The target is a VTC domain-containing protein from Bacillota.

Target sequence: MKQQTIQRVEKKYVLSTAVYETIFTQIAPYLMKDIYPTSHIYNLYLDGDDYHMITTSMQKPLYKEKLRLRSYAPMSLKDNGMVFLEIKKKYRQTVCKRRLELPLQEAMYMLARHDRKDSQIARELCYALAFHAALPKVYIAYDRCSYVGKQEPGLRITFDKHIRGRMHKLNLQDEEGTFPLFEKDQVLMEIKACGSYPFWLVEALSKLQIYPTSFSKVANIVMKEAKQKGGKQTCLQAF

Starting minibinder: QYTTTDEDDNTPRGDDDDFDDNYTREDLLDFLEAFQVIARRDGNRRYYRFFRRLYRDFRNGWIDQDELDEAIE

The two are predicted to dock like this:
């Protein structure tokens, strides 16, 4: 019965630690923990060698898509645990996300071969992987806390902490060599709602002067990676 | 056997909004500069020259944002 695509509006807010603590204290009485109240989330974003999927996502096309491999625990090929191969599409104002759950070795085989045809989502993913020549390009990890409104079944609020990434060692095995996205431990709050916000949320946001902002984890990791001193150095004298 | 979900926007562990349309001109220039650095680091001379050309043309006003979007496509 919950197979329908639910139209939710998502807004993002980058909060200082102090503002996060203040707003959470104010809104916590109206929230309950989600089914997965805490998650450790690990991603490999996939792209071609020209990074065209990331660069396109930063433009204003009518259609955008992103591909990623996600796990909820550190994962090696020997572990061969379950991961999620995901495609996220945006056409105009509509966002659709689909995922395939499979063992890591099967996912890596699928990235190399594009030959899986045993479901509609598998065929869709293979087509997109081949079309973009997509391989792992950006590692991003963060710790998520998730809440739902006690009286508002369509309201979800998440807090992503310790967002970190790298553009090397593109596997899910460990987080060695990652850098933090935020220098001061800011928290990314995401509010997803099917309709208008309840009064207690509007009041908390207004009182604290918290406004939505544009934010992409992937874009910001790429920008920070480009600015890192002592990162991987490649000499291209022919430039 | 695979597990697929058509309602990922409802999953508590989903990250549903990496799409943002509100980048300023300076944000886009910063991104183009970042990709020049990444392409150079990767040893990718073709993409370095591509991003360098787009950066120059966009910075100088020789192309607008619609033309930039088309070139990246």
């Amino acid at each position: 019965m919950k197979q329908q695509t639910i139209q939710r509006v998502e807004k993002k807010y980058v909060l200082s630690t102090a503002v996060y603590e203040t707003i959470f204290t104010q809104i916590a009485p109206y929230l309950m923990k989600d089914i997965y109240p805490t998650s450790h989330i690990y991603n490999l974003y996939l792209d071609g060698d020209d990074y065209h999927m990331i660069t396109t996502s930063m433009q204003k096309p009518l259609y955008k898509e992103k591909l990623r491999l996600r796990s909820y625990a550190p994962m090696s090929l020997k572990d061969n645990g379950m991961v999620f191969l995901e495609i996220k599409k945006k056409y105009r104002q509509t966002v659709c996300k689909r995922r395939l759950e499979l063992p890591l070795q099967e996912a890596m085989y699928m990235l190399a071969r594009h030959d899986r045809k045993d479901s509609q989502i598998a065929r869709e993913l293979c087509y997109a992987l081949a079309f973009h020549a997509a391989l792992p390009k950006v590692y991003i990890a963060y710790d998520r806390c998730s809440y739902v409104g006690k009286q508002e079944p369509g309201l979800r609020i998440t807090f992503d902490k310790h967002i970190r990434g790298r553009m090397h060692k593109l596997n899910l095995q460990d987080e060695e060599g990652t850098f933090p996205l935020f220098e001061k431990d800011q928290v990314l709050m995401e509010i997803k709602a099917c309709g208008s916000y309840p009064f207690w949320l509007v009041e908390a946001l207004s009182k604290l002067q918290i406004y939505p902002t544009s934010f992409s984890k992937v874009a910001n990791i790429v920008m920070k990676e480009a600015k890192q001193k002592g990162g991987k150095q490649t000499c291209l004298q022919a430039f | 056997q695979y597990t697929t979900t058509d309602e990922d926007d409802n999953t508590p562990r989903g990250d549903d909004d990496d799409f943002d349309d509100n980048y300023t001109r300076e944000d886009l220039l910063d991104f183009l500069e970042a990709f020049q650095v990444i392409a150079r680091r990767d040893g990718n001379r073709r993409y370095y020259r591509f991003f360098r050309r787009l950066y120059r043309d966009f910075r100088n006003g020789w192309i607008d944002q619609d033309e930039l979007d088309e070139a990246i496509e």

All structures and binding outcomes here come from computation, not from experiment.

Trial 1 makes the edit G14Q, and predicted binding is unchanged. In the binder's long loop, G14 hydrogen bonds through its backbone to target R144. With glutamine the pose shifts, that bond goes, and the new residue only grazes target K88 and K192. The starting design stays.

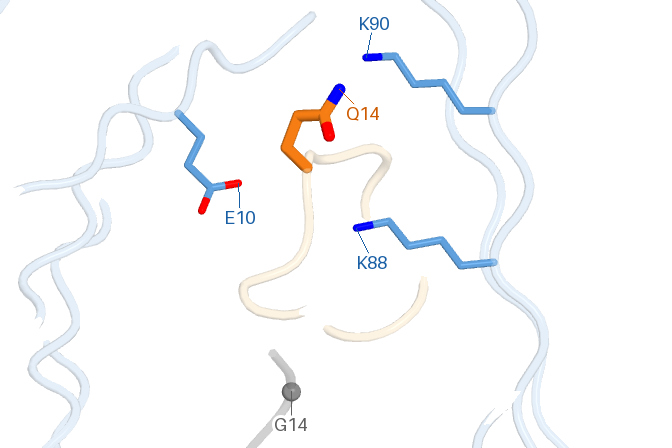
G14Q near target E10, K88 and K90, with the old binder laid onto the new pose, the old side chain gray, the new one orange and target residues blue. Each close-up shows one of several predicted models, with close polar atoms joined by dashes; the description keeps to bonds found in a majority of the models.

Trial 2, F19D, scores level with the starting design. The ring of binder loop residue F19 lies against target S57 and two strand segments, K64 to K66 and K88 to K90. Aspartate gives up most of this packing but forms salt bridges with target K64 and K66. Lysines offer both hydrocarbon stems and charged tips, so one kind of contact may compensate for the other. F19 is retained.

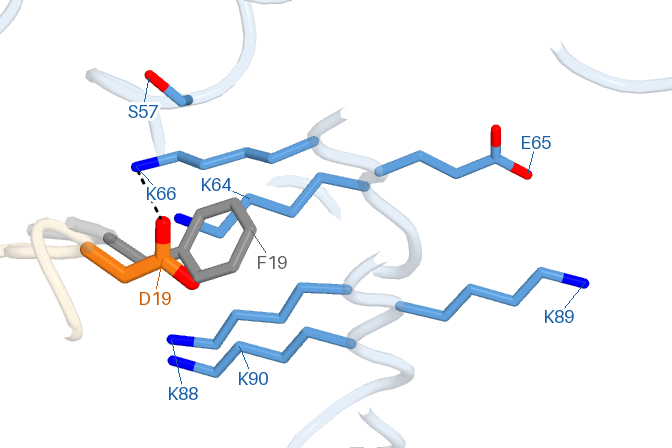
F19D among target S57, K64 to K66 and K88 to K90.

In trial 3, D27Q improves predicted binding. Neither residue makes a steady target contact from this position in binder helix 2, but the pose shifts. Binder D20 trades a hydrogen bond to target S214 for a salt bridge with target K12, binder I72 gains target T56, and binder Y47 leaves target D49. The benefit appears to be indirect. D27Q is carried forward.

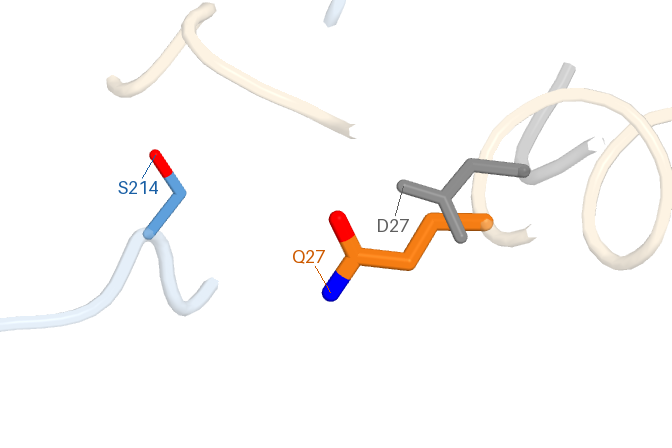
D27Q shown with target S214.

Trial 4 tries E73L, and the modelled interaction is about as strong as before. At the binder's C-terminus, glutamate only brushes target H52 and P61, whereas leucine rests against the proline. Binder D20 also switches back from target K12 to S214. The small nonpolar contact brings no evident net gain, and the edit is dropped.

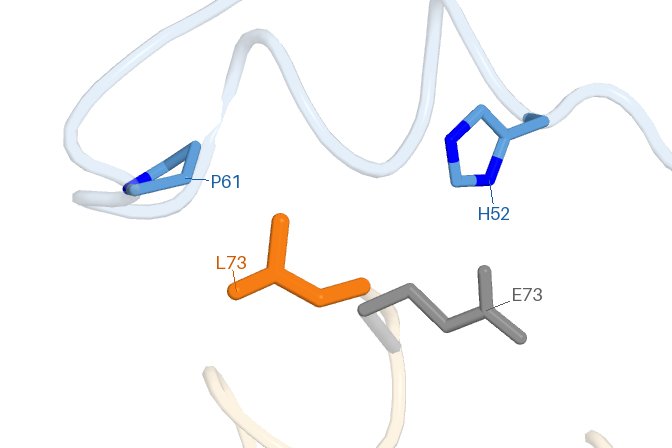
E73L beside target H52 and P61.

Trial 5, R13G+E73Q, scores above the best design so far. In the binder loop, R13 lies against target Y36, S39 and Y72 and makes a backbone hydrogen bond to target R70. Glycine instead bonds through its backbone to target S39 and R144, perhaps helped by its flexibility. Binder Q73 settles against target P61, while binder Y2 gains contact with target R8 and binder D9 with target R8 and R156. Neither edit can be credited alone, and both are kept.

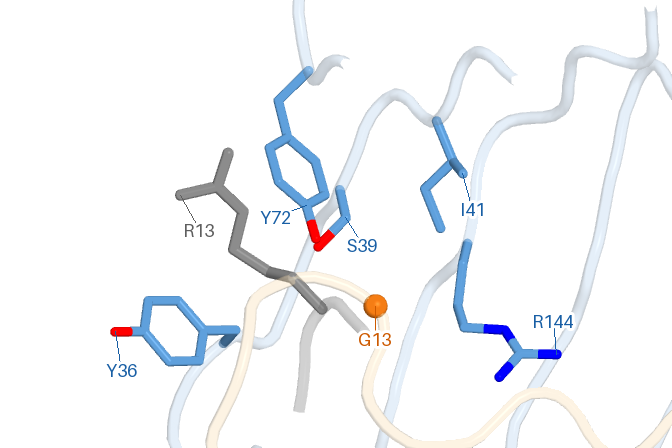
R13G with target Y36, S39, I41, Y72 and R144.

With R49I in trial 6, predicted binding stays the same. This position in binder helix 3 has no lasting target contact as either arginine or isoleucine, which may explain its tolerance. New packing elsewhere, of binder E7 on target Q3 and binder Y47 on target D49, makes no clear difference. The binder keeps R49.

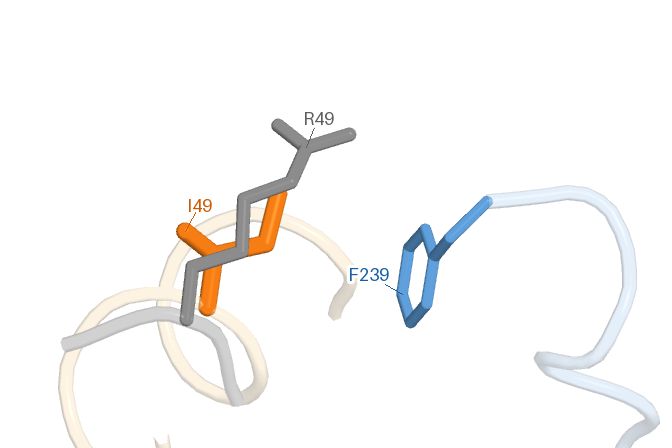
R49I shown with target F239.

Trial 7 introduces I72Q, and the modelled interaction gets much weaker. From binder helix 4, I72 fits against target T55, T56 and Q59 and makes a backbone hydrogen bond to target H52. Glutamine holds only T55, although it adds a hydrogen bond there. Among other changes, binder D21 loses its salt bridge with target K60. A branched nonpolar side chain probably covers this largely helical patch better than a flexible amide does. I72 stays.

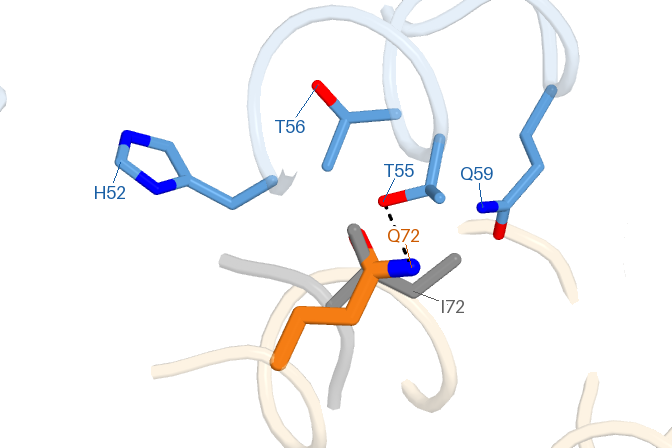
I72Q against target H52, T55, T56 and Q59, with the old binder laid onto the new pose.

In trial 8, Y47M strengthens the modelled interaction. Both side chains reach from binder helix 3 to target loop residues D50 and Y51, so the local contacts do not explain the gain. Flexible methionine may let the neighbouring helix settle differently: binder D30 and F31 gain target M223, while F31 leaves target I54 and T55. Y47M joins the best design so far.

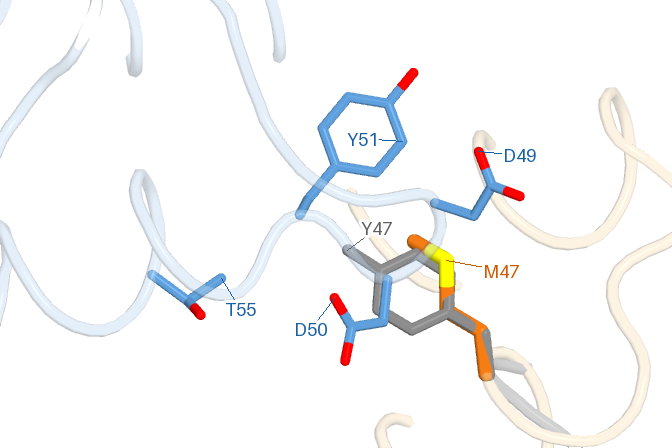
Y47M beside target D49, D50, Y51 and T55.

Trial 9, Y23V, reduces predicted binding. Binder loop residue Y23 spans target M58 and S214, but the shorter valine reaches only M58. Polar contacts along the loop also rearrange, with both gains and losses. The reach of the aromatic side chain seems to matter here, and Y23 is retained.

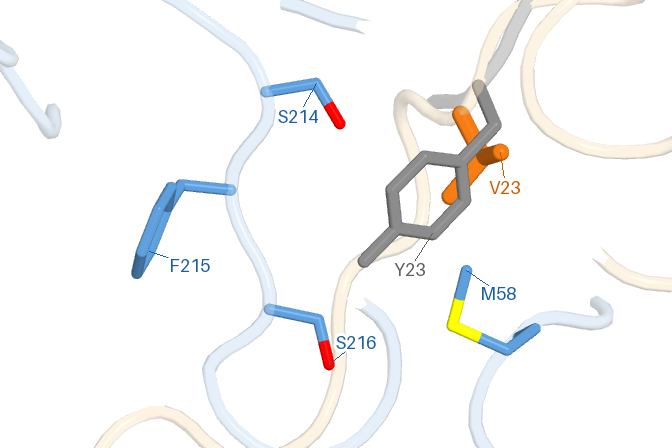
Y23V with target M58, S214, F215 and S216.

D20K, in trial 10, scores below the best design so far. Binder loop residue D20 forms a salt bridge with target K12 and a hydrogen bond to the backbone of target F215. Lysine stays against target S214 and F215 and finds other hydrogen bonds, but loses both of those interactions. Binder Y2 also loses its backbone pairing with target R8. A positive charge probably suits the neighbourhood of K12 poorly, and the edit is dropped.

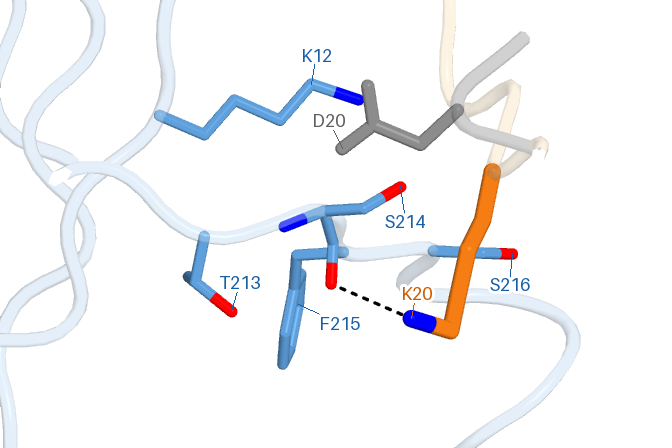
D20K near target K12 and T213 to S216.

Trial 11 makes F31Y and leaves predicted binding unchanged. From binder helix 2, either ring lies against target M58, A219 and M223. The added hydroxyl makes no hydrogen bond to this nonpolar patch, suggesting that the shared ring does the work. F31 stays.

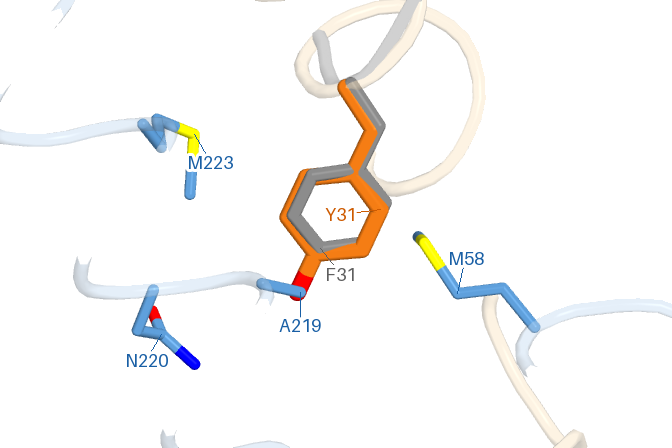
F31Y among target M58, A219, N220 and M223.

In trial 12, N44D makes the modelled interaction weaker. N44, in the loop between binder helices 2 and 3, hydrogen bonds to the backbone of target D49, while aspartate only skims target D49 and F239. Aspartate lacks the amide's hydrogen bond donor and brings a negative charge toward an acidic loop, and either could account for the loss. N44 is kept.

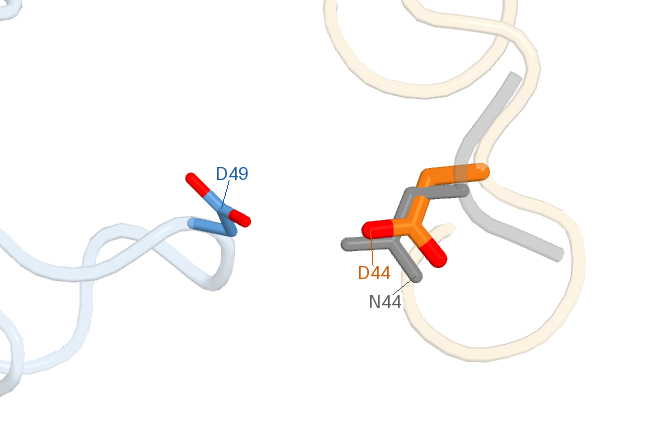
N44D beside target D49.

Trial 13, F35I, improves predicted binding. In binder helix 2, F35 contacts target Y51, T55 and V222, and isoleucine keeps only Y51. Elsewhere, binder Y23 gains target F215, binder Q27 hydrogen bonds to the backbone of target S214, and binder D21 moves its salt bridge from target K60 to K90. Since direct contact shrinks, the smaller side chain may help by letting other residues seat better. F35I is carried forward.

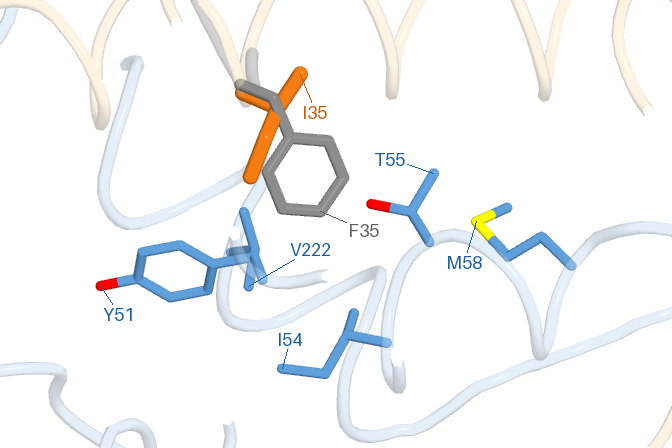
F35I with target Y51, I54, T55, M58 and V222.

Trial 14 combines D16Y+D18V and scores below the best design so far. In the binder loop, D16 forms salt bridges with target R68 and R70 and hydrogen bonds with target K88 and Y142. Binder D18 pairs with target K66 and hydrogen bonds to target Y45. All of these go: the tyrosine lies against target R8, and the valine hardly reaches target V95. Removing acids from such a basic site is the likely cost, though the two edits cannot be separated. Neither is kept.

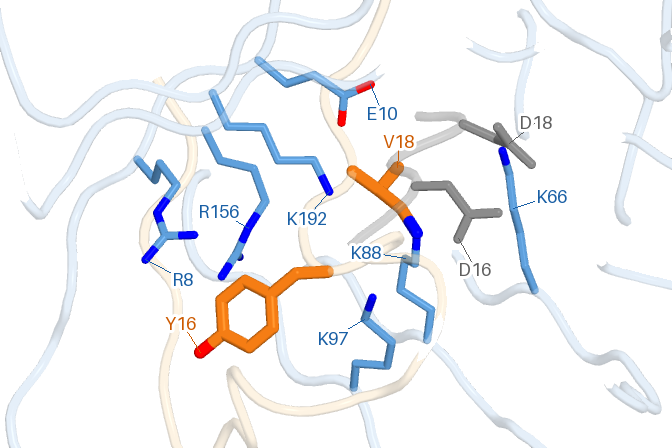
D16Y+D18V with target R8, E10, K66, K88, K97, R156 and K192, with the old binder laid onto the new pose.

With T5D in trial 15, the modelled interaction holds steady. On the binder's strand, T5 only lightly touches target Q3, Q4, I6 and V95, and aspartate has no consistent partner. Binder D8 gains a salt bridge with target K97, which may offset contacts lost by binder Q1 and Y2. The edit is dropped.

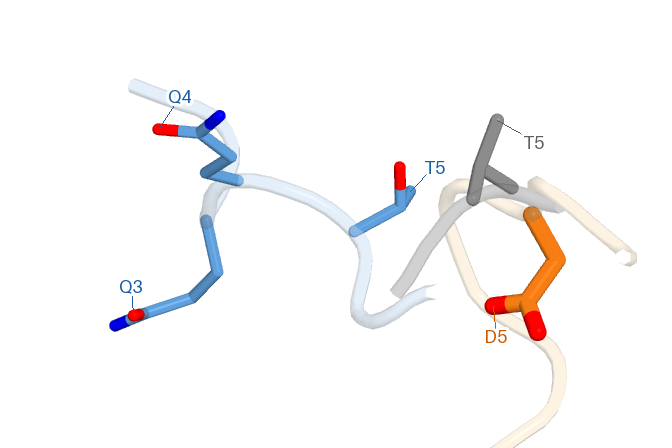
T5D on the binder, near target Q3, Q4 and T5.

Trial 16, Q1F, scores about the same as the best design so far. At the binder's N-terminus, Q1 hydrogen bonds to target Q7 and rests on target V9. Phenylalanine makes only glancing contact with target R8, V9 and Q93, suggesting that the terminal hydrogen bond is dispensable. Q1 stays.

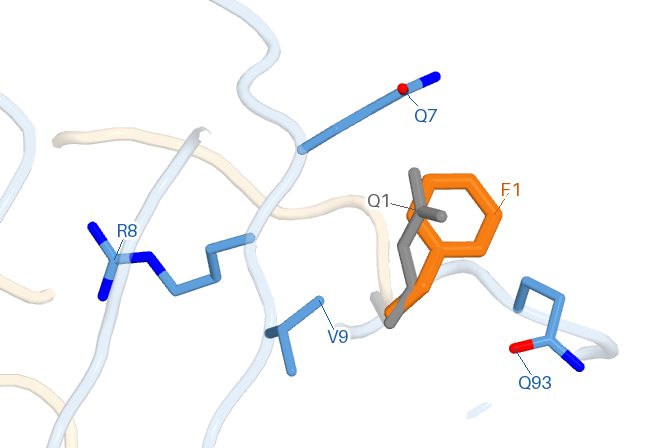
Q1F near target Q7, R8, V9 and Q93.

The best design overall is that of trial 13, carrying R13G+D27Q+F35I+Y47M+E73Q. It scores far above the starting design, and its interface is predicted with confidence.

Final minibinder: QYTTTDEDDNTPGGDDDDFDDNYTREQLLDFLEAIQVIARRDGNRRMYRFFRRLYRDFRNGWIDQDELDEAIQ

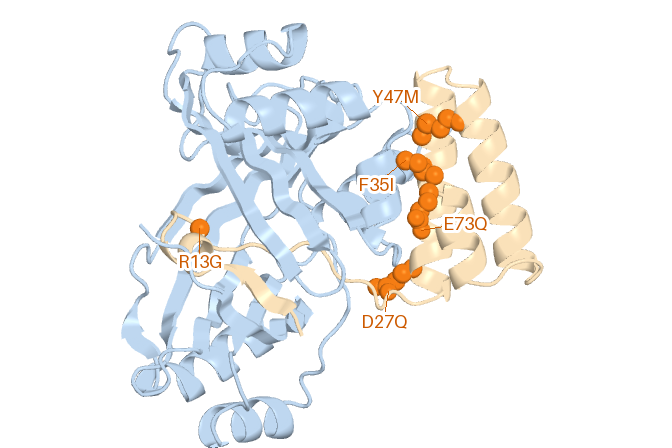
The whole final complex, with the target pale blue, the binder pale orange and the side chains that differ from the start as orange spheres.

Against this target, the predictions favor an acidic binder loop laid across the lysines and arginines of the target's strands. Binder D16, D18 and D20 pair with target R68 and R70, K66, and K12, respectively. Binder position 19 accepts either an aromatic ring or an acid, and position 23 does better with tyrosine than valine. Glycine at 13 is favored together with glutamine at 73. The binder's N-terminal strand pairs with the target backbone, and the side chains tried at positions 1 and 5 make little difference.

On the binder's helices, the predictions favor nonpolar side chains of suitable size: isoleucine at 72 against target T55, T56 and Q59, phenylalanine or tyrosine at 31 against target M58 and M223, and isoleucine at 35 and methionine at 47, in place of aromatics, beside target Y51. Neutral amides are preferred to aspartate at binder positions 27 and 44. The changes to avoid in the binder are glutamine at 72 above all, along with reversing the charge at 20, removing the acids at 16 and 18 together, shortening Y23 to valine, and placing an acid at 44 next to target D49.